# Fitting a nanobody to the cysteine loops of a YgiT-type zinc finger

A glutamate just beyond a pair of cysteines puts a negative charge beside some largely nonpolar side chains on this target, a bacterial YgiT-type zinc finger domain-containing protein. The binder is a nanobody (VHH). Nothing here is measured in an assay: the structures and all effects on binding are model predictions.

Target sequence: MDRLQEEEKDMKCVICHGDEIKITDVKEEFTIGNDIIYVPIKVPVCKTCGERYYDRRTVQLLEEVEEKLIKTKSELKEVGKVLMYEVSHSL

Starting nanobody: QVQLQESGGGLVQAGGSLRLSCTTSGFTRRIQAVSWFRQAPGEEREFVGRIDVSDGEARYADSVKGRFTISRDNAKNTFYLQMNSLKTEDTAVYYCAAVLRWRNDLYWGQGTQVTVSS

Here is the predicted structure of the unmutated complex.
Amino acid sequence: MDRLQEEEKDMKCVICHGDEIKITDVKEEFTIGNDIIYVPIKVPVCKTCGERYYDRRTVQLLEEVEEKLIKTKSELKEVGKVLMYEVSHSL
Amino acid sequence: QVQLQESGGGLVQAGGSLRLSCTTSGFTRRIQAVSWFRQAPGEEREFVGRIDVSDGEARYADSVKGRFTISRDNAKNTFYLQMNSLKTEDTAVYYCAAVLRWRNDLYWGQGTQVTVSS
């Protein structure tokens, strides 16, 4: 039984007291050197105010992912490019 | 030491405007969001609005939509609550609270009194 789903069912948002908290796909943003890396995760989100909720297991996972990204970059999927247009030097 | 400090409260006539400030200091982890709350005497604390630091998106309680605006000044770690078209029902102690990145705990300020006279 997923403990987060059970707690979502029983709780009100601590920010806005709204009662609609849903497991939602979010992209956690990591900056490693010059790269921006998005890690998709599922977390409870208050549909009224947008507050995200992180349990201990989710925080541990995010910290482990951050360590792995720093050390290896081994499981990245390129989703786009960030490009720079320099006006003051070219013109 | 983590601190949030509200300021800018006071007495204002109905229909008037007031801007509150929330100054943050001592945080060792990035602030994810700041929320404003208010509490009138004998009533429960009421959510006013929240701004997400990452994208600047703000959401408001229905009772204040269109009248209140939350903004921030990144250079000073200061968050603002601009209150326009004030009503006597807006009289309360106003609090700011912060949530840190990947954390669920709220860090509260001590509050500032806003009194709206008719």

Numbering runs sequentially along each chain, with no antibody scheme, which makes that glutamate target E51. Every change is in the binder and is made on the baseline, the best design so far. The starting nanobody has no reliable predicted pose.

## CDR1 and CDR2 around target E51

The first design combines Q32R in CDR1 with D52F and S54M in CDR2, and gives a predicted gain. A defined pose appears: R32 forms a salt bridge with target E51, F52 rests on target G50, and M54 lies against target E29.

Adding a positive charge and removing a negative one plausibly suits this acidic surface, and glycine leaves backbone exposed for a flat ring to cover. The three changes cannot be credited separately, and all carry forward.

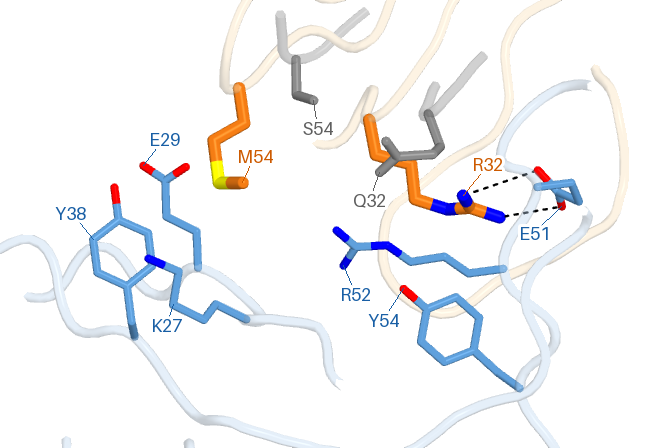
Q32R and S54M near target E29, E51 and Y54, with old side chains gray, new ones orange and target residues blue. Throughout, dashed lines are the polar contacts of just the one model drawn; the discussion ignores those that don't recur across predictions.

## CDR3 and the target helix

D55S in CDR2 with R101K in CDR3 brings a large predicted gain. Position 55 has no stable contact before or after, and K101 actually gives up the salt bridge R101 makes with target E66.

The new contacts appear elsewhere. Binder R50 now lies against target I15 and hydrogen bonds to the backbone of target C49, while binder N104 meets target Y53. The nanobody may be settling more closely onto the cysteine loops. Both changes join the baseline.

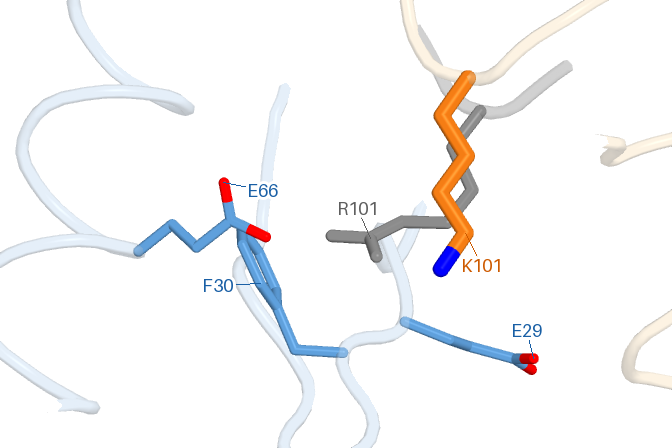
R101K with target E29, F30 and E66.

## The cysteine loops and target I15

R32G, R59F and N104R, one change in each CDR, underperform badly in silico. In the baseline, R32 pairs with target E51, and R59 covers target C49 while hydrogen bonding to the backbone of target K47. N104 hydrogen bonds to target E51 and the backbone of target R52.

The variant has no reliable pose. Glycine and phenylalanine cannot supply the arginines' side-chain hydrogen bonds, so several polar links are probably lost together.

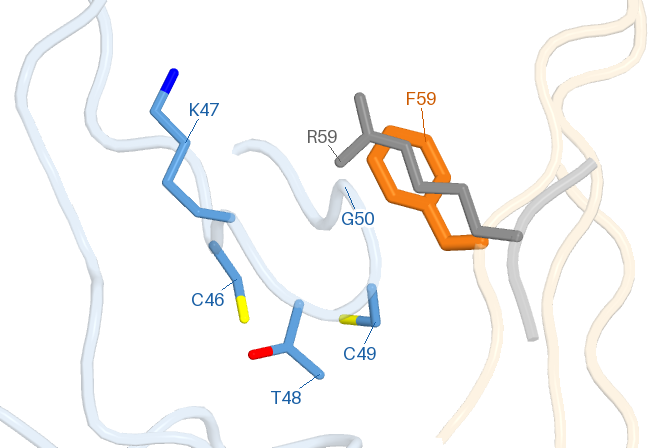
R59F beside the target loop from C46 to G50.

Next come S35F in CDR1 and V99L in CDR3, for a large predicted loss. S35 only grazes target I15, and V99 grazes target I15 and E51. Such light contact can look like a gap to fill, but with both side chains enlarged the nanobody no longer docks convincingly. There may be little spare room here.

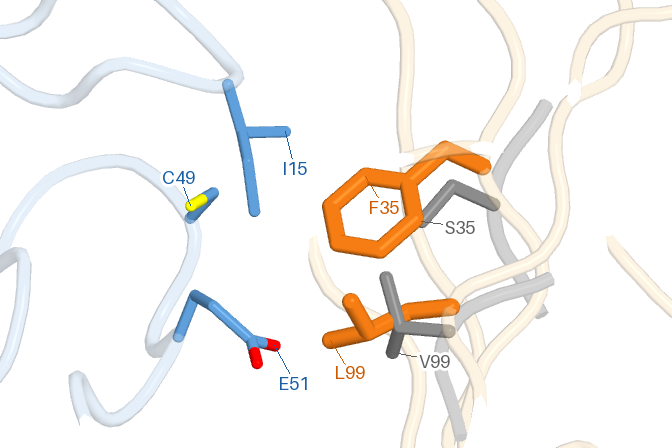
S35F and V99L near target I15, C49 and E51.

The aromatic set R32W, S35Y and V99Y is predicted to be severely damaging. No dependable pose remains. Tryptophan cannot replace the salt bridge to target E51, and two tyrosines likely crowd the space beside target I15.

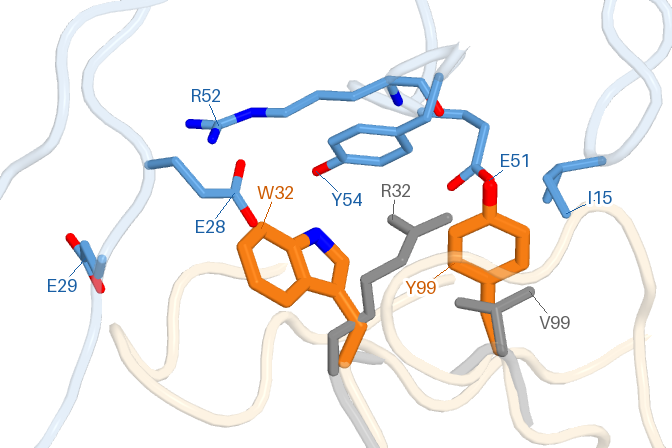
R32W and V99Y, laid onto the baseline pose, near target I15, E51 and Y54.

F52R and R59K in CDR2, plus N104Y in CDR3, produce a steep predicted loss. The old residues contact target G50, K47 and C49, and E51 through Y53, respectively, and the variant cannot be placed with confidence. Even R59K may matter, since lysine keeps the charge but lacks arginine's flat hydrogen-bonding group. Its share cannot be separated from the other two.

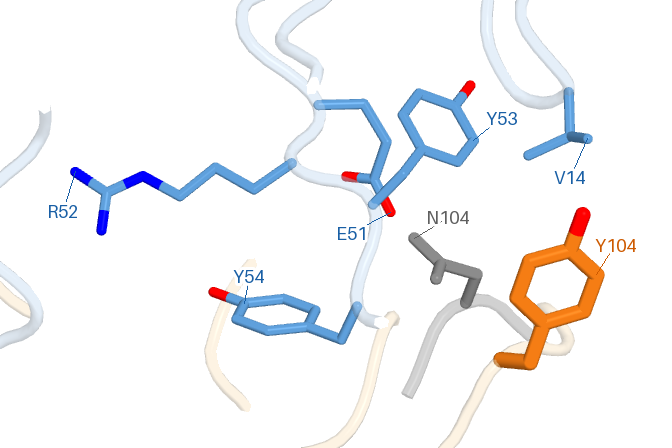
N104Y, laid onto the baseline pose, with target V14, E51, R52 and Y53.

## The CDR1 arginines and target E66 and E51

With R30Q in CDR1 and R103N in CDR3, the design underperforms by a wide margin in silico. It still docks, but Q30 makes no lasting contact where R30 has a salt bridge to target E66. Position 103 brushes target E51 and Y54 either way. The missing bridge is the likelier cause, although removing two positive charges near an acidic surface could also contribute.

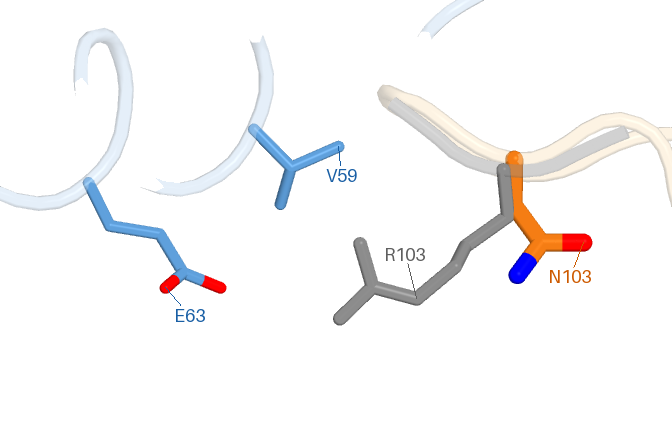
R103N with target V59 and E63.

Pairing R30H with N104K also gives a large predicted loss, and this time the pose becomes uncertain. Histidine is shorter than arginine and mostly neutral, so it is probably a poor partner for target E66. Lysine could in principle pair with target E51, but it cannot both donate and accept hydrogen bonds as the compact amide of N104 can.

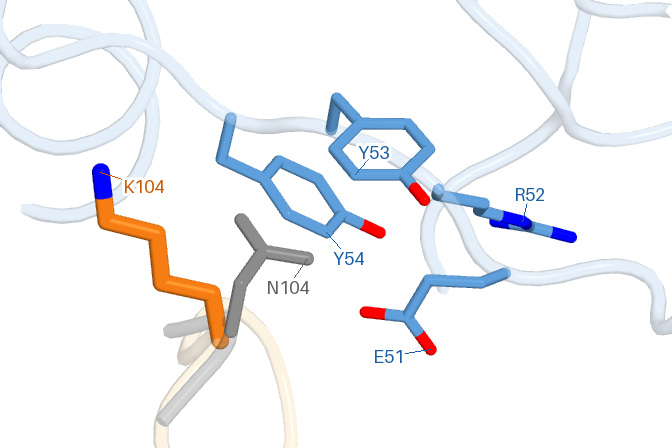
N104K beside target E51, R52, Y53 and Y54.

R32Q, a return to the starting residue, together with L106T in CDR3 is predicted to be highly damaging. Glutamine has no charge to offer target E51, and threonine has less nonpolar surface than L106 to lay against target I15. Either could explain why no clear pose emerges.

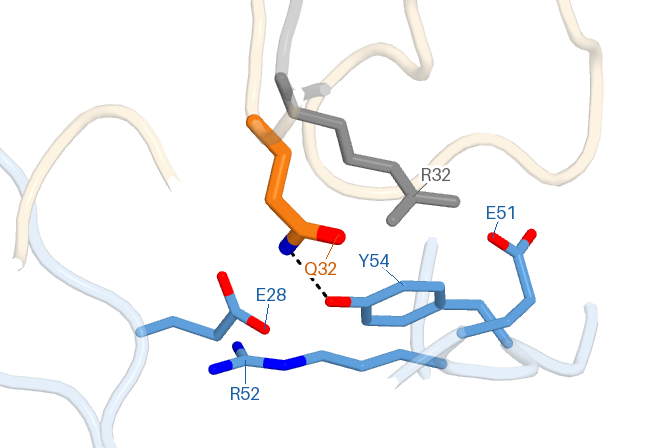
R32Q with target E28, E51, R52 and Y54.

## Side chains around target I15 and G50

S35N in CDR1 and F52R in CDR2 lead to a heavy predicted loss. The nanobody has no settled position on the target. Asparagine adds polar bulk where serine just reaches target I15, and arginine puts a flexible, charged chain where a ring covers target G50. Both are plausible mismatches.

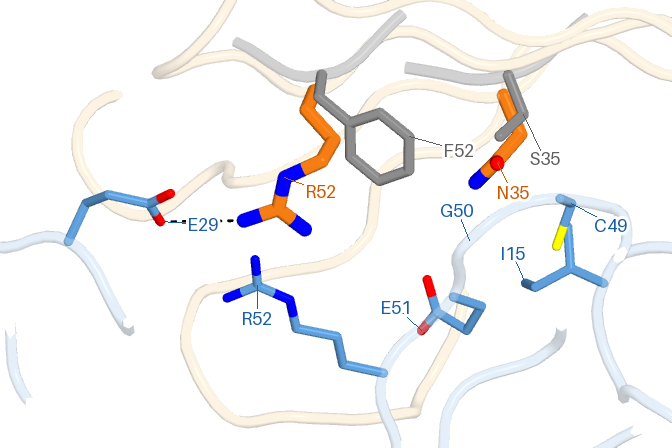
F52R and S35N near target I15, C49, G50 and E51.

S55D in CDR2 with V99T in CDR3 underperforms in silico, though less drastically. T99 skims target I15 and E51 just as valine does, and position 55 still has no regular partner. However, binder R50 loses its hydrogen bond to the backbone of target C49. That bond first appears in the design containing D55S, which suggests an indirect effect of the aspartate.

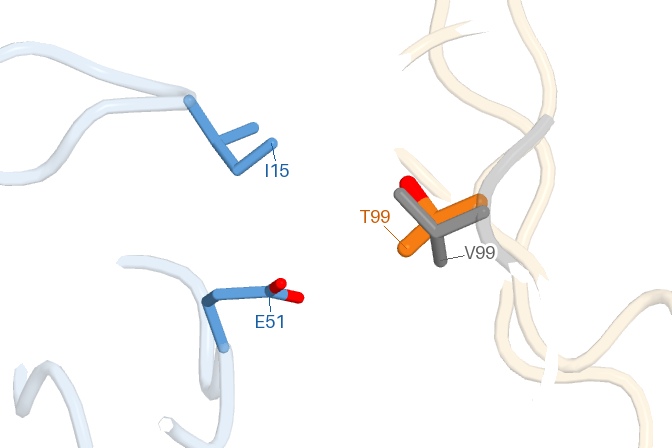
V99T with target I15 and E51.

V99T, now paired with its CDR3 neighbour L100M, is predicted to be advantageous. T99 keeps the same light contacts, and neither leucine nor methionine at 100 engages the target consistently. Elsewhere, binder R32 gains packing against target Y54, and binder R59 adds a hydrogen bond to the backbone of target T48.

A small adjustment of CDR3 may improve the overall seating. The result also makes S55D the likelier source of the preceding loss, though neither design isolates it. T99 and M100 enter the baseline.

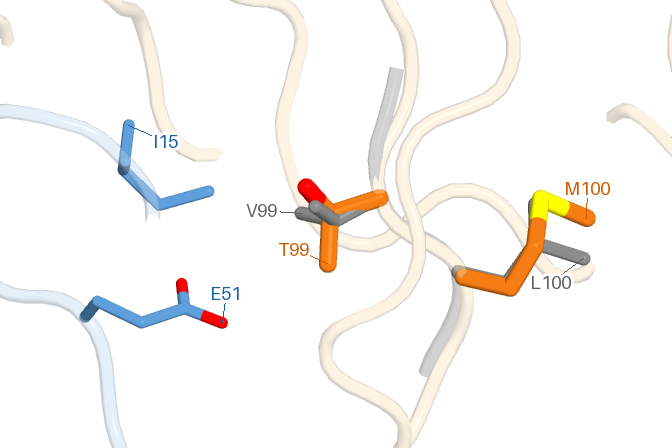
V99T and L100M near target I15 and E51.

## Along the target backbone from K47 to R52

Changing S55N in CDR2 and N104M in CDR3 causes a large predicted loss. In this baseline S55 only brushes target E29, whereas N104 hydrogen bonds to target E51 and the R52 backbone and leans on target Y53. Methionine might preserve some packing but cannot reproduce those bonds, a reasonable explanation for the lack of a reliable pose.

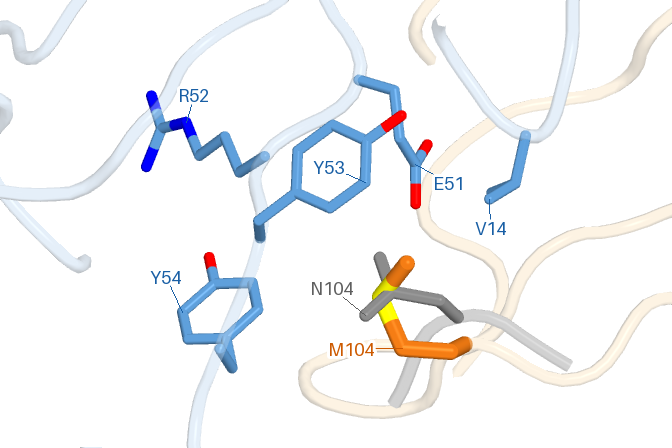
N104M with target V14, E51, R52 and Y53.

The design carrying S35W and R59H falls far below the baseline in silico. It has no convincing docked arrangement. Tryptophan probably overfills the space by target I15, and histidine may be too short to reach the backbone of target K47 and T48 as arginine does.

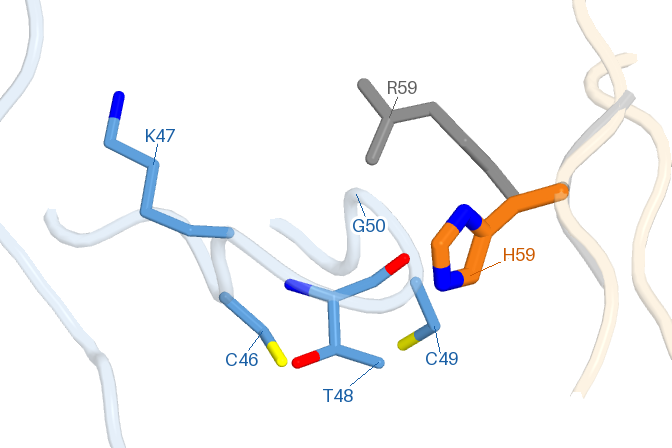
R59H, laid onto the baseline pose, beside target K47, T48 and C49.

R32Y, S35H and F52L are together predicted to be very damaging. They remove the charge facing target E51, add a ring near target I15 and take the ring off target G50. With no trustworthy pose to inspect, the contacts cannot show which matters most.

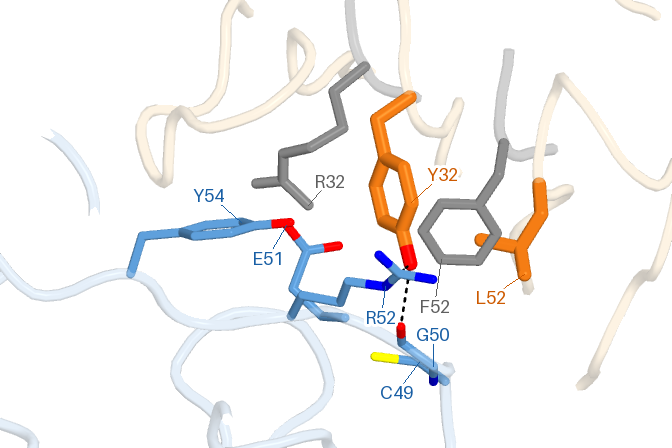
R32Y and F52L near target G50, E51 and Y54.

For R32Y with R59N, the predicted loss is again large. One arginine spans target E51 and Y54, and the other reaches across target K47 to C49. Both replacements can hydrogen bond, yet docking becomes unreliable, which suggests that charge and reach matter as well as polarity.

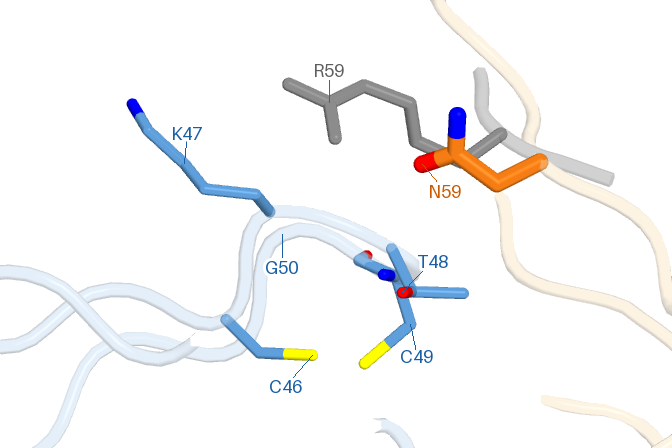
R59N beside the target loop from C46 to G50.

## The flanking helix and strand

R32Y combined with R103Y in CDR3 strongly underperforms in silico, even though it holds a pose and makes new contacts. Y32 hydrogen bonds to the backbone of target G50, and both bonds to and lies against target R52. Y103 trades arginine's faint contact with target E51 and Y54 for packing on target V59 and a hydrogen bond to target E63. Binder W102 also gains packing against target E28.

What disappears is the R32 salt bridge to target E51, its packing on target Y54, and two positive charges. The added neutral contacts apparently do not make up for that.

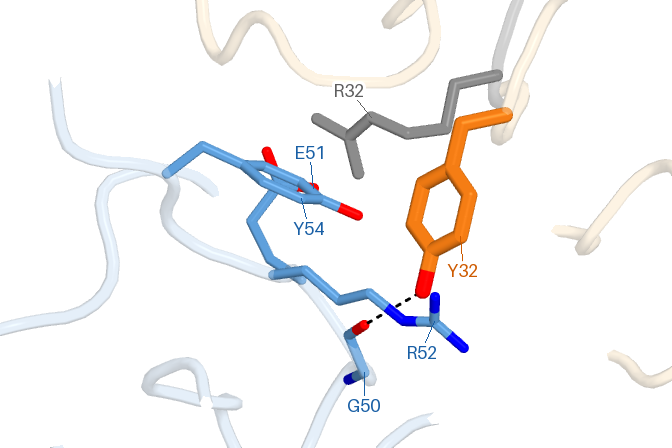
R32Y with target G50, E51, R52 and Y54.

R29S in CDR1 and M54G in CDR2 are predicted to be tolerated, leaving the design about level with the baseline. Position 29 has no persistent contact in either form, and G54 only grazes target E29 where methionine packs against it. That packing seems to contribute little, and not every binder arginine appears to be needed. The baseline stays as it is.

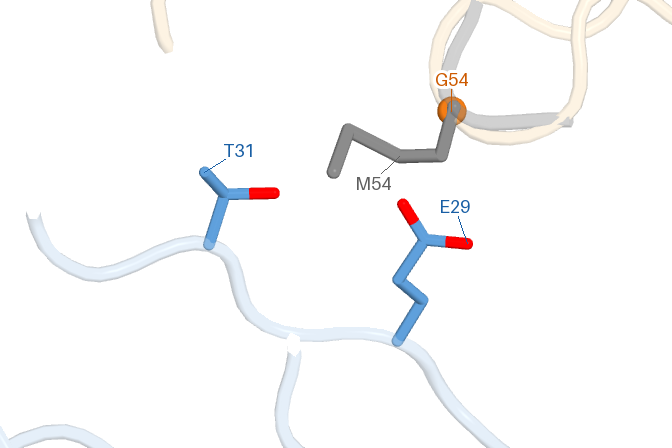
M54G with target E29 and T31.

## CDR2 over target C49

R50I, F52Q and R59D, all in CDR2, yield a large predicted loss. In the baseline, R50 lies against target I15 and C49 and forms a salt bridge with target E51, F52 covers target G50, and R59 bonds to the backbone of target K47 and T48.

The variant has no dependable pose. Isoleucine cannot form the bridge, glutamine lacks the ring, and aspartate cannot donate hydrogen bonds to backbone carbonyls, so CDR2 probably loses much of its hold on the loop.

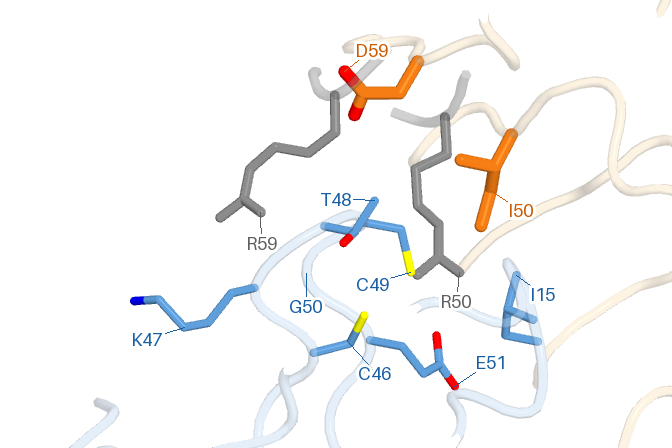
R50I and R59D near target I15, K47, T48, C49 and E51.

## The whole interface

The best design carries Q32R, D52F, S54M, D55S, V99T, L100M and R101K. It far outperforms the starting nanobody in silico, although its predicted interface is only moderately confident.

Final nanobody: QVQLQESGGGLVQAGGSLRLSCTTSGFTRRIRAVSWFRQAPGEEREFVGRIFVMSGEARYADSVKGRFTISRDNAKNTFYLQMNSLKTEDTAVYYCAATMKWRNDLYWGQGTQVTVSS

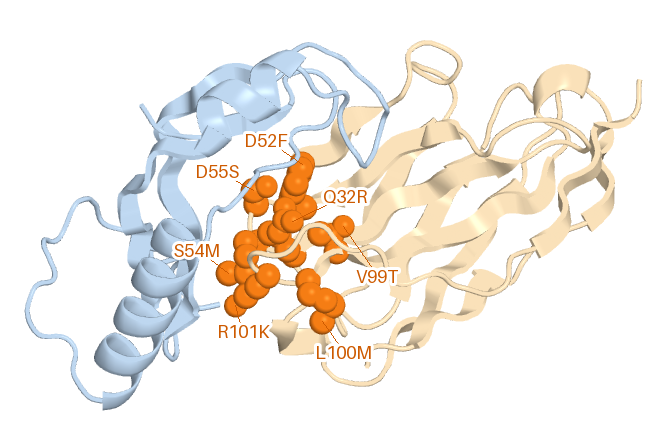
The final complex, with the target pale blue, the binder pale orange and side chains that differ from the start as orange spheres.

The predictions favor positive charges placed directly against the target's glutamates: binder R32 and R50 at target E51, and binder R30 at target E66. They also favor side chains that hydrogen bond to exposed loop backbone, with a long arginine at binder position 59 and a compact asparagine at 104.

Nonpolar contacts complete the site. Binder F52 covers target G50, while framework residues F37 and F47 join L106 around target I15, with F47 also reaching target C16 and C49. Binder W102 hydrogen bonds to target E28 and sits among target F30, Y54, L62, E63 and E66. F37, F47 and W102 are never changed, so their roles rest on the modelled structure alone.

Because every design combines changes, the preferences at single positions are inferences. With that caveat, the predictions favor keeping binder positions 35 and 99 small and 55 uncharged, with more freedom at 29 and 54. They argue against adding bulk beside target I15, putting acidic residues in CDR2, or trading a salt-bridging arginine in CDR1 for a neutral side chain, even one that makes new contacts.